The binder, a nanobody, covers a surface of strands and loops on Imm1, the immunity protein of a predicted polymorphic toxin system from Micromonospora. All structures and binding effects described here are computed, and none has been measured.

Target sequence: MTYRIIWTGNNRVVSSVAEVDAALDEAATASVASLPVVVTVLPAGSEHLSPFDDDFPDSLEVGIGHPDRGFVRWMGDGGGYGYEPGLSPGPDGLRFDYGGQPVFPEPDELRVTPVATLQAVRDFISTGTRPAHLLWRTPMDAH

Starting nanobody: QVQLQESGGGLVQAGGSLRLSCAASGNTSGIAFMGWYRQAPGKEREFVAAIFINGFPFYADSVKGRFTISRDNAKNTVYLQMNSLKPEDTAVYYCASDRDSYWGQGTQVTVSS

Predicted structure:
Amino acid sequence: MTYRIIWTGNNRVVSSVAEVDAALDEAATASVASLPVVVTVLPAGSEHLSPFDDDFPDSLEVGIGHPDRGFVRWMGDGGGYGYEPGLSPGPDGLRFDYGGQPVFPEPDELRVTPVATLQAVRDFISTGTRPAHLLWRTPMDAH
Amino acid sequence: QVQLQESGGGLVQAGGSLRLSCAASGNTSGIAFMGWYRQAPGKEREFVAAIFINGFPFYADSVKGRFTISRDNAKNTVYLQMNSLKPEDTAVYYCASDRDSYWGQGTQVTVSS
């Protein structure tokens, strides 16, 4: 399966973990805005499909480039944010660059380390499924 | 509480061009994508184009190569440049975003032969 990795001003088709790692490293270090970035991971060939439709292919968005915290958002069925259970909520007001627009994830969305964030992308491109090394907060689990 | 306002529709000859605009206002934080549907009389709504906030576009096959979607992040506005228009493009065009369950009011596009 090939995937498209998208961040501000960049669009890369990848088909291996090595290509993913290279793209993510570039996004994290060349985040020229001096901000961590949001990276969107979509199946390649989805360009003719409506992202408004419920049957749009599963995809992943991740926040990378901050030294201490990232986030992993499942854009597929069920949605949700991944988290590591031993990690406290992240800082309030942490800013990420999303296509040139600043976004500020909630502290409980920032419960992923940078290493686990990158691993989520590798796992997704390998399996096509929601990364299993994280726990997930969804509407049904928000107790 | 996002409000979407379409504009730019009108009457145009086949082969002509129009540019639609959709301005988002209200709480636009967290909008991931915006786009366009259209509905012709007696037909179901059909997807036209969408664009993610990161600039990546999606197009229905029926408009690819003729229509271009773009985004001005500073204005929270999405544009649909429609070139090489055909009578089959006649419809009400509706703007949508991922953050609301309602559509804009629509803007009529009529392409005469």

Residues are numbered sequentially along each chain, without an antibody numbering scheme. In the starting model, the binder's F33, Y37, F47, A50 and A96 gather around the target loop bearing P51 and F52, while CDR2 reaches the strand residues I6, T40 and Y98. Each variant is compared with the parent sequence, meaning the best design so far.

## Variant 1

With F33Q and F58S, the design scores far below the parent sequence. In the parent, the binder's F33 (CDR1) rests on target P51 and F52, and its F58 (CDR2) on target S46, E47, P51 and F56. The variant yields no reliable pose. Losing both aromatic rings is a plausible cause, though their effects cannot be separated.

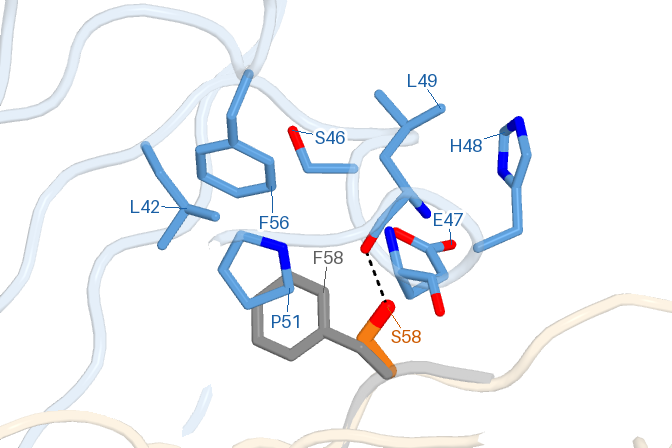
F58S near target S46, E47, P51 and F56, with the old side chain gray, the new one orange and target residues blue. Each close-up shows one of several predicted models, with close polar atoms joined by dashes; a bond that most other predictions lack is treated as absent in the text.

## Variant 2

F33Y with Y59L leaves predicted affinity essentially unchanged. The new tyrosine stays against target P51 and F52 and adds a hydrogen bond to the P51 backbone. CDR2 position 59 bonds to target E47 backbone to backbone, which leucine does as well. Neither mutation is kept.

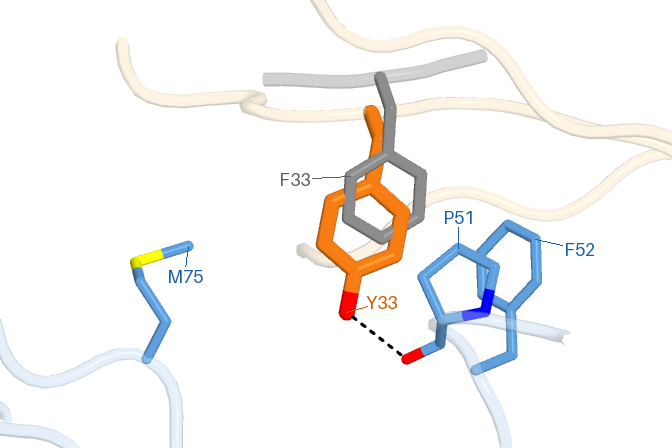
F33Y with target P51, F52 and M75.

## Variant 3

Predicted affinity is lower with N54W and F56Q, both in CDR2. Tryptophan retains contact with target I6 and Y98 but loses the asparagine's hydrogen bond to T40. Glutamine only grazes target E47, where phenylalanine lay against R4, I6, N11, L42 and E47. Hydrogen bonds to target S50 and E47 also disappear, and new polar contacts with target Q101 and R73 apparently do not compensate.

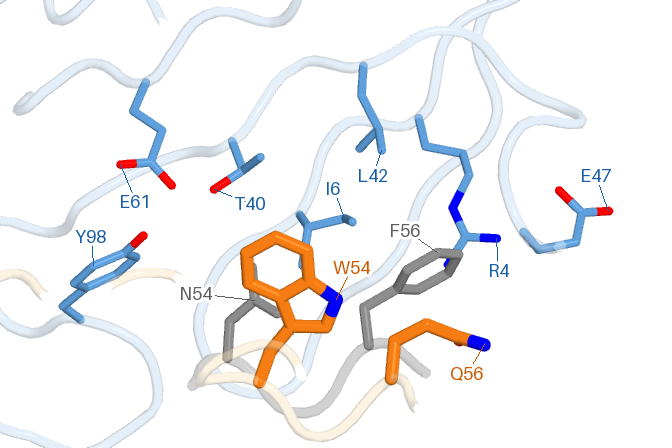
N54W and F56Q with target R4, I6, T40, L42, E47 and Y98.

## Variant 4

F56D alone scores below the parent sequence. Aspartate forms a salt bridge with target R4 and still touches I6, but gives up N11, L42 and E47. An exposed charge pair probably cannot replace the ring's nonpolar packing, and the acidic target E47 may repel it.

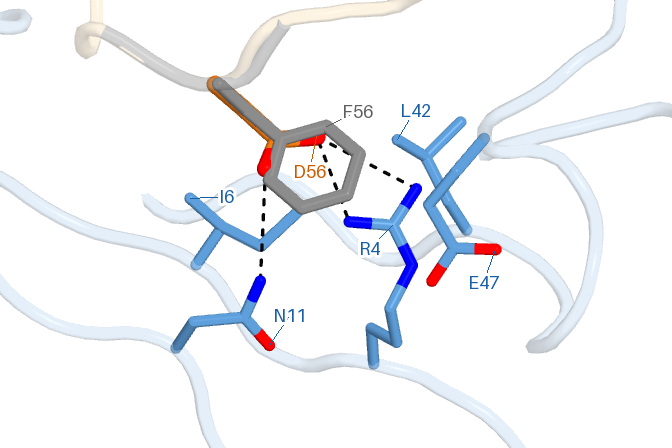
F56D with target R4, I6, N11, L42 and E47.

## Variant 5

M34Y and F56Y together score about level with the parent sequence. CDR1 position 34 only brushes target F52 with either side chain. Tyrosine at 56 preserves most of the ring's contacts and hydrogen-bonds to target R4 and E47, suggesting that polarity is tolerated when the packing remains. The parent is retained.

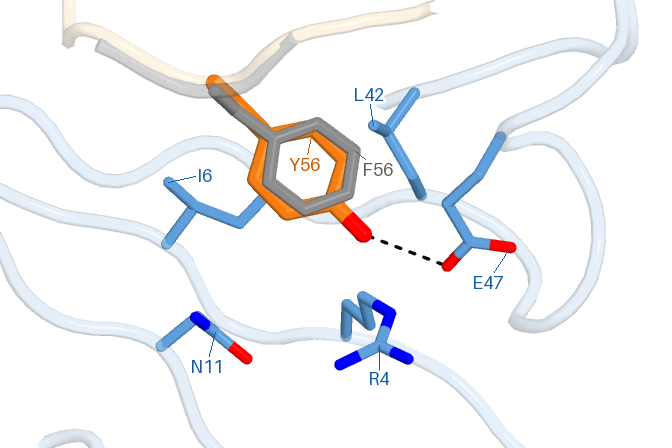
F56Y with target R4, I6, N11, L42 and E47.

## Variant 6

Combining A32M with F58S gives lower predicted affinity. Methionine in CDR1 reaches target T40 and Y98, where alanine scarcely met Y98. The binder adopts a different pose, however, leaving serine at 58 in marginal contact with target F104. As in variant 1, this suggests that the ring at 58 helps position the binder.

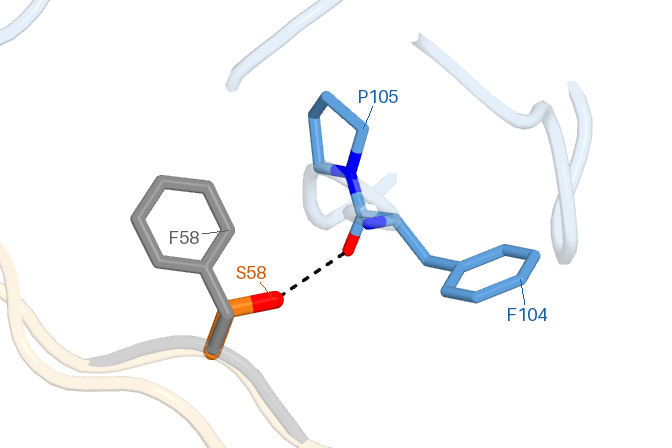
F58S near target F104 and P105, with the old binder laid onto the new pose.

## Variant 7

F56I with A96V makes no appreciable difference to predicted affinity. Isoleucine covers target I6, T40 and L42, so a nonaromatic hydrophobe appears workable at 56, although the binder's F52 loses target T40. Valine in CDR3 touches target F52, as alanine did. The pair is not carried forward.

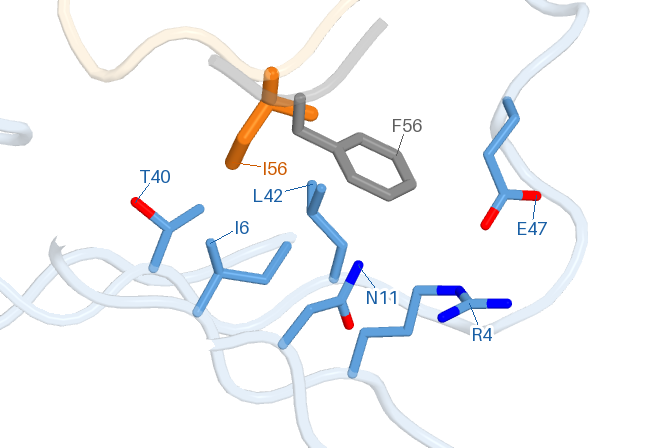
F56I with target R4, I6, T40, L42 and E47.

## Variant 8

F52L and P57A, both in CDR2, raise predicted affinity. The binder's phenylalanine lay against target T40 and P51, whereas leucine only skims T40. Position 57 remains in faint contact with target E47, and the binder's F56 loses target N11. These contacts do not explain the gain, and neither mutation is isolated. This variant becomes the parent sequence.

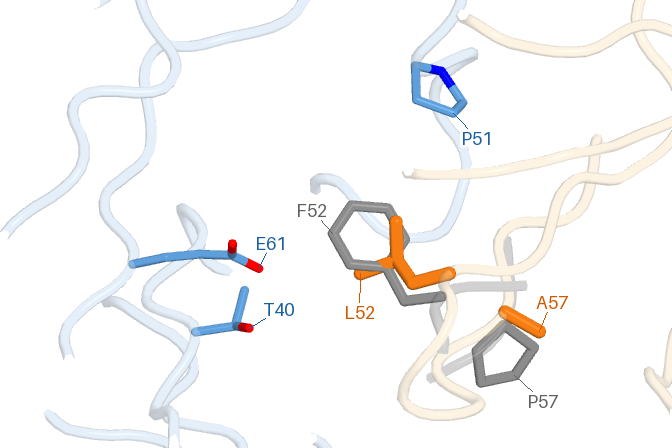
F52L and P57A with target T40, P51 and E61.

## Variant 9

Predicted affinity is much lower with G35V. Glycine at this CDR1 position hardly touches target F52. Valine presses against it, while the binder's framework F47 loses target P51 and F52. The glycine probably leaves room that the target's ring needs to settle in.

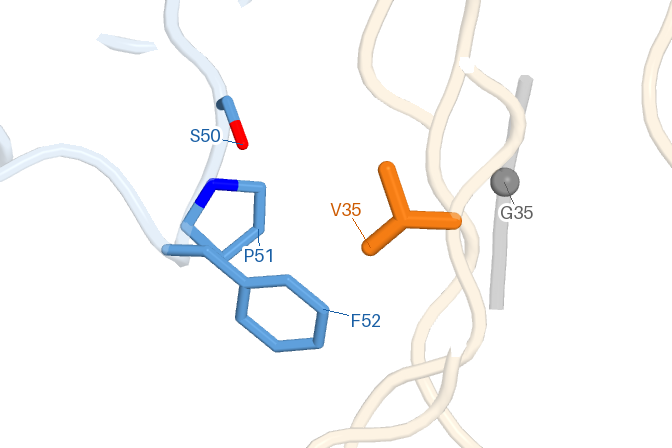
G35V with target S50, P51 and F52.

## Variant 10

The G35A and N54D variant scores below the parent sequence. Alanine also meets target F52, and the binder's Y37 and F47 both lose that ring, again suggesting crowding despite new contacts elsewhere. Aspartate trades the hydrogen bond to target T40 for one to the G99 backbone, and moves from Y98 to I6, W7 and G99. Either mutation could contribute.

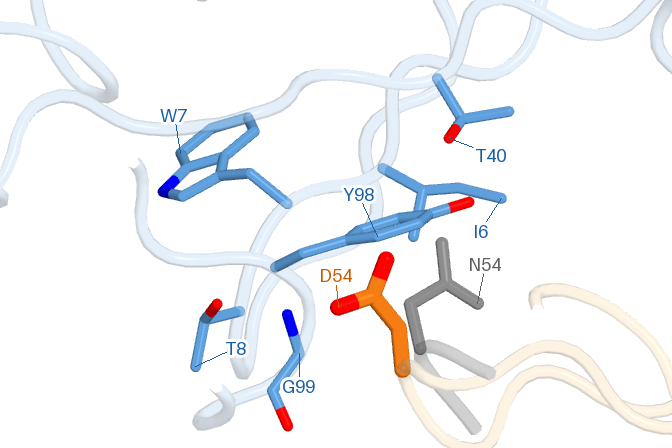
N54D with target I6, W7, T40, Y98 and G99.

## Variant 11

F58W with D98G scores far below the parent sequence. Tryptophan hydrogen-bonds to the target L49 backbone but loses L42 and S46, and the backbone bond between binder Y59 and target E47 breaks. CDR3 position 98 barely reaches target F52 before or after. The larger ring may fit poorly, though glycine could also loosen CDR3.

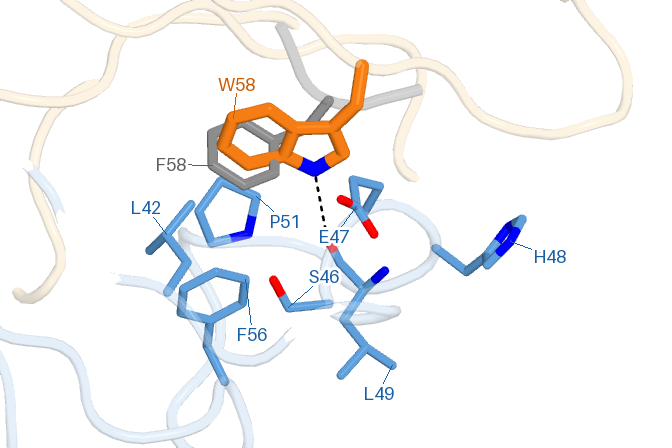
F58W with target L42, S46, E47, L49, P51 and F56.

## Variant 12

N54E gives higher predicted affinity. Glutamate keeps the asparagine's hydrogen bond to target T40 and its contact with Y98, and adds packing on I6, W7 and T8 and a backbone-to-backbone bond with G9. The binder's L52 gains target I6, while its F56 and F58 lose target L42 and P51, respectively. The longer side chain plausibly holds T40 while seating CDR2 closer to the target strand, a combination that neither aspartate nor tryptophan achieves. N54E joins the parent sequence.

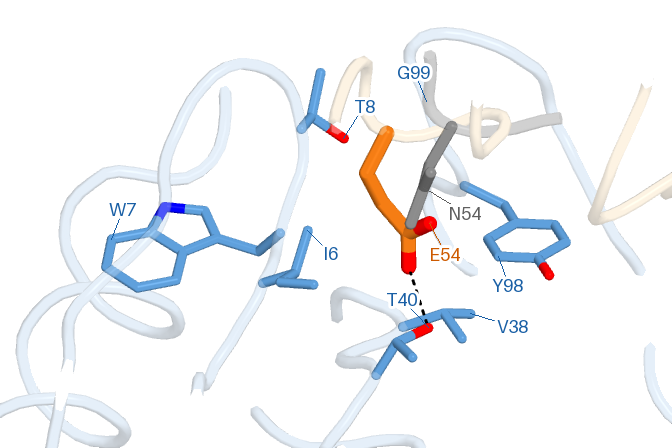
N54E with target I6, W7, T8, T40 and Y98.

## Variant 13

With S97T, predicted affinity stays about the same. Serine and threonine at this CDR3 position both make only glancing contact with target F52, so the extra methyl group apparently has little to act on. The parent is unchanged.

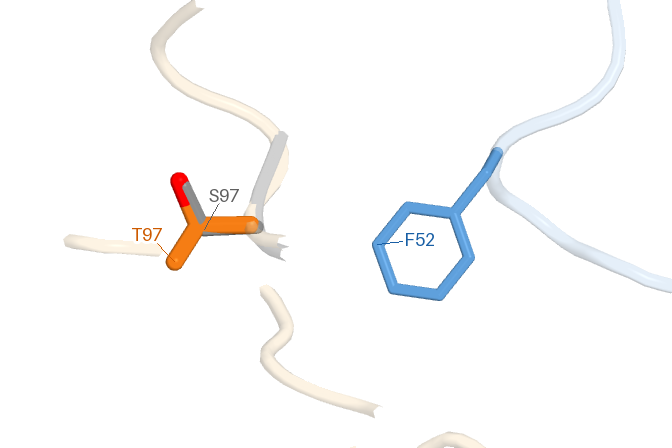
S97T with target F52.

## Variant 14

A96I together with S97T scores above the parent sequence. Position 96 contacts target F52 before and after, and position 97 stays peripheral. Because S97T alone is neutral, the gain probably comes from isoleucine, which may cover the target's ring more fully. The smaller valine showed no gain, though it was paired with F56I in an earlier parent. Both mutations are carried forward.

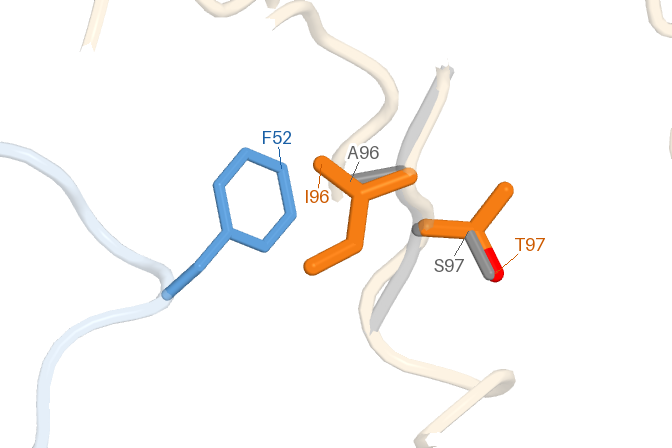
A96I and S97T with target F52.

## Variant 15

M34Y with A50I lowers predicted affinity sharply. Tyrosine makes no persistent target contact, where methionine brushed target F52. Alanine at CDR2 position 50 touches target P51 and F52, but isoleucine reaches only P51, and the binder's Y37 loses its hydrogen bond to target D53. Since M34Y was tolerated in variant 5, bulk at 50 is the likelier cause.

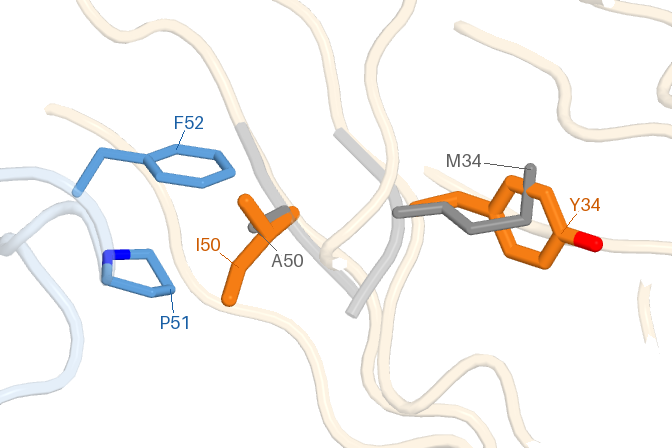
A50I and M34Y with target P51 and F52.

## Variant 16

F33Y and A50Y together score far below the parent sequence. Position 33 keeps target P51 and F52, but position 50 again loses F52. The binder's L52 also leaves target T40, and its E54 loses target T8 and the G9 bond. F33Y was tolerated in variant 2, so the large side chain at 50 probably displaces CDR2.

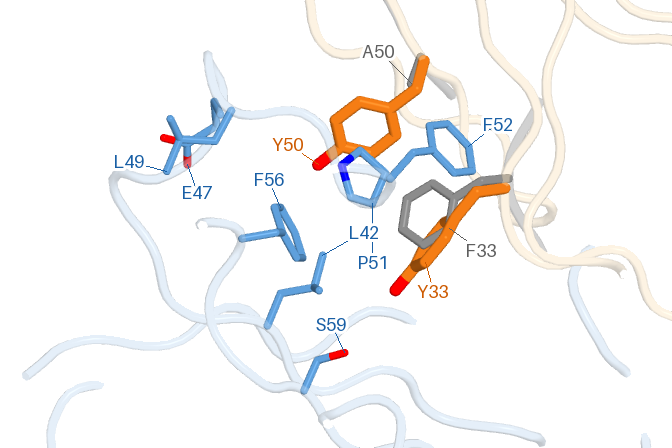
A50Y and F33Y with target L49, P51, F52 and F56.

## Variant 17

For L52V with F58I, predicted affinity is far lower. Valine keeps target T40 but loses I6. Isoleucine keeps target E47 and F56 and exchanges S46 for H48 and P51. The pose shifts, and the binder's E54 loses target I6 and W7. Both shorter, branched side chains may support CDR2 less well, but their shares are unresolved.

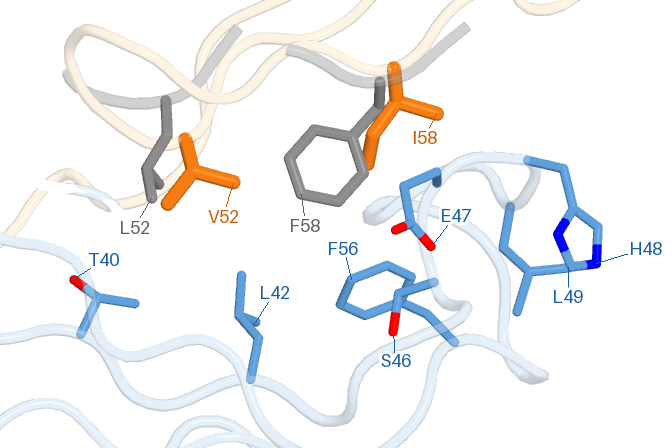
F58I and L52V with target T40, S46, E47, H48 and F56.

## Overall result

Variant 14 is the best design, carrying F52L, N54E, P57A, A96I and S97T. Its predicted affinity is far higher than that of the starting nanobody, and its interface is modelled with confidence.

Final sequence: QVQLQESGGGLVQAGGSLRLSCAASGNTSGIAFMGWYRQAPGKEREFVAAILIEGFAFYADSVKGRFTISRDNAKNTVYLQMNSLKPEDTAVYYCITDRDSYWGQGTQVTVSS

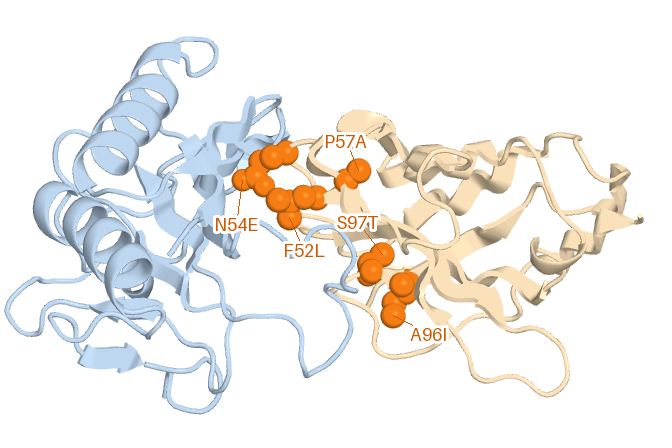
The final complex, with the target pale blue, the binder pale orange and side chains that differ from the start as orange spheres.

## What the target wants

Around target P51 and F52, the predictions favor a hydrophobic cradle with an aromatic at binder position 33, isoleucine at 96, and the unchanged framework residues F47 and Y37, the latter hydrogen-bonded to target S50 and D53. Glycine at 35 and alanine at 50 appear to leave necessary space.

Along the target strands, the predictions favor glutamate at binder position 54, bonded to target T40 and G9, and leucine at 52, introduced with alanine at 57. Position 56 suits phenylalanine, tyrosine or isoleucine against target I6. Phenylalanine at 58 and the backbone at 59 hold the target loop around E47.

The models argue against enlarging binder positions 35 or 50, placing aspartate or glutamine at 56, or replacing F58, although every change at 58 came with a second mutation. Added hydrogen bonds or salt bridges bring no predicted gain where they cost existing packing.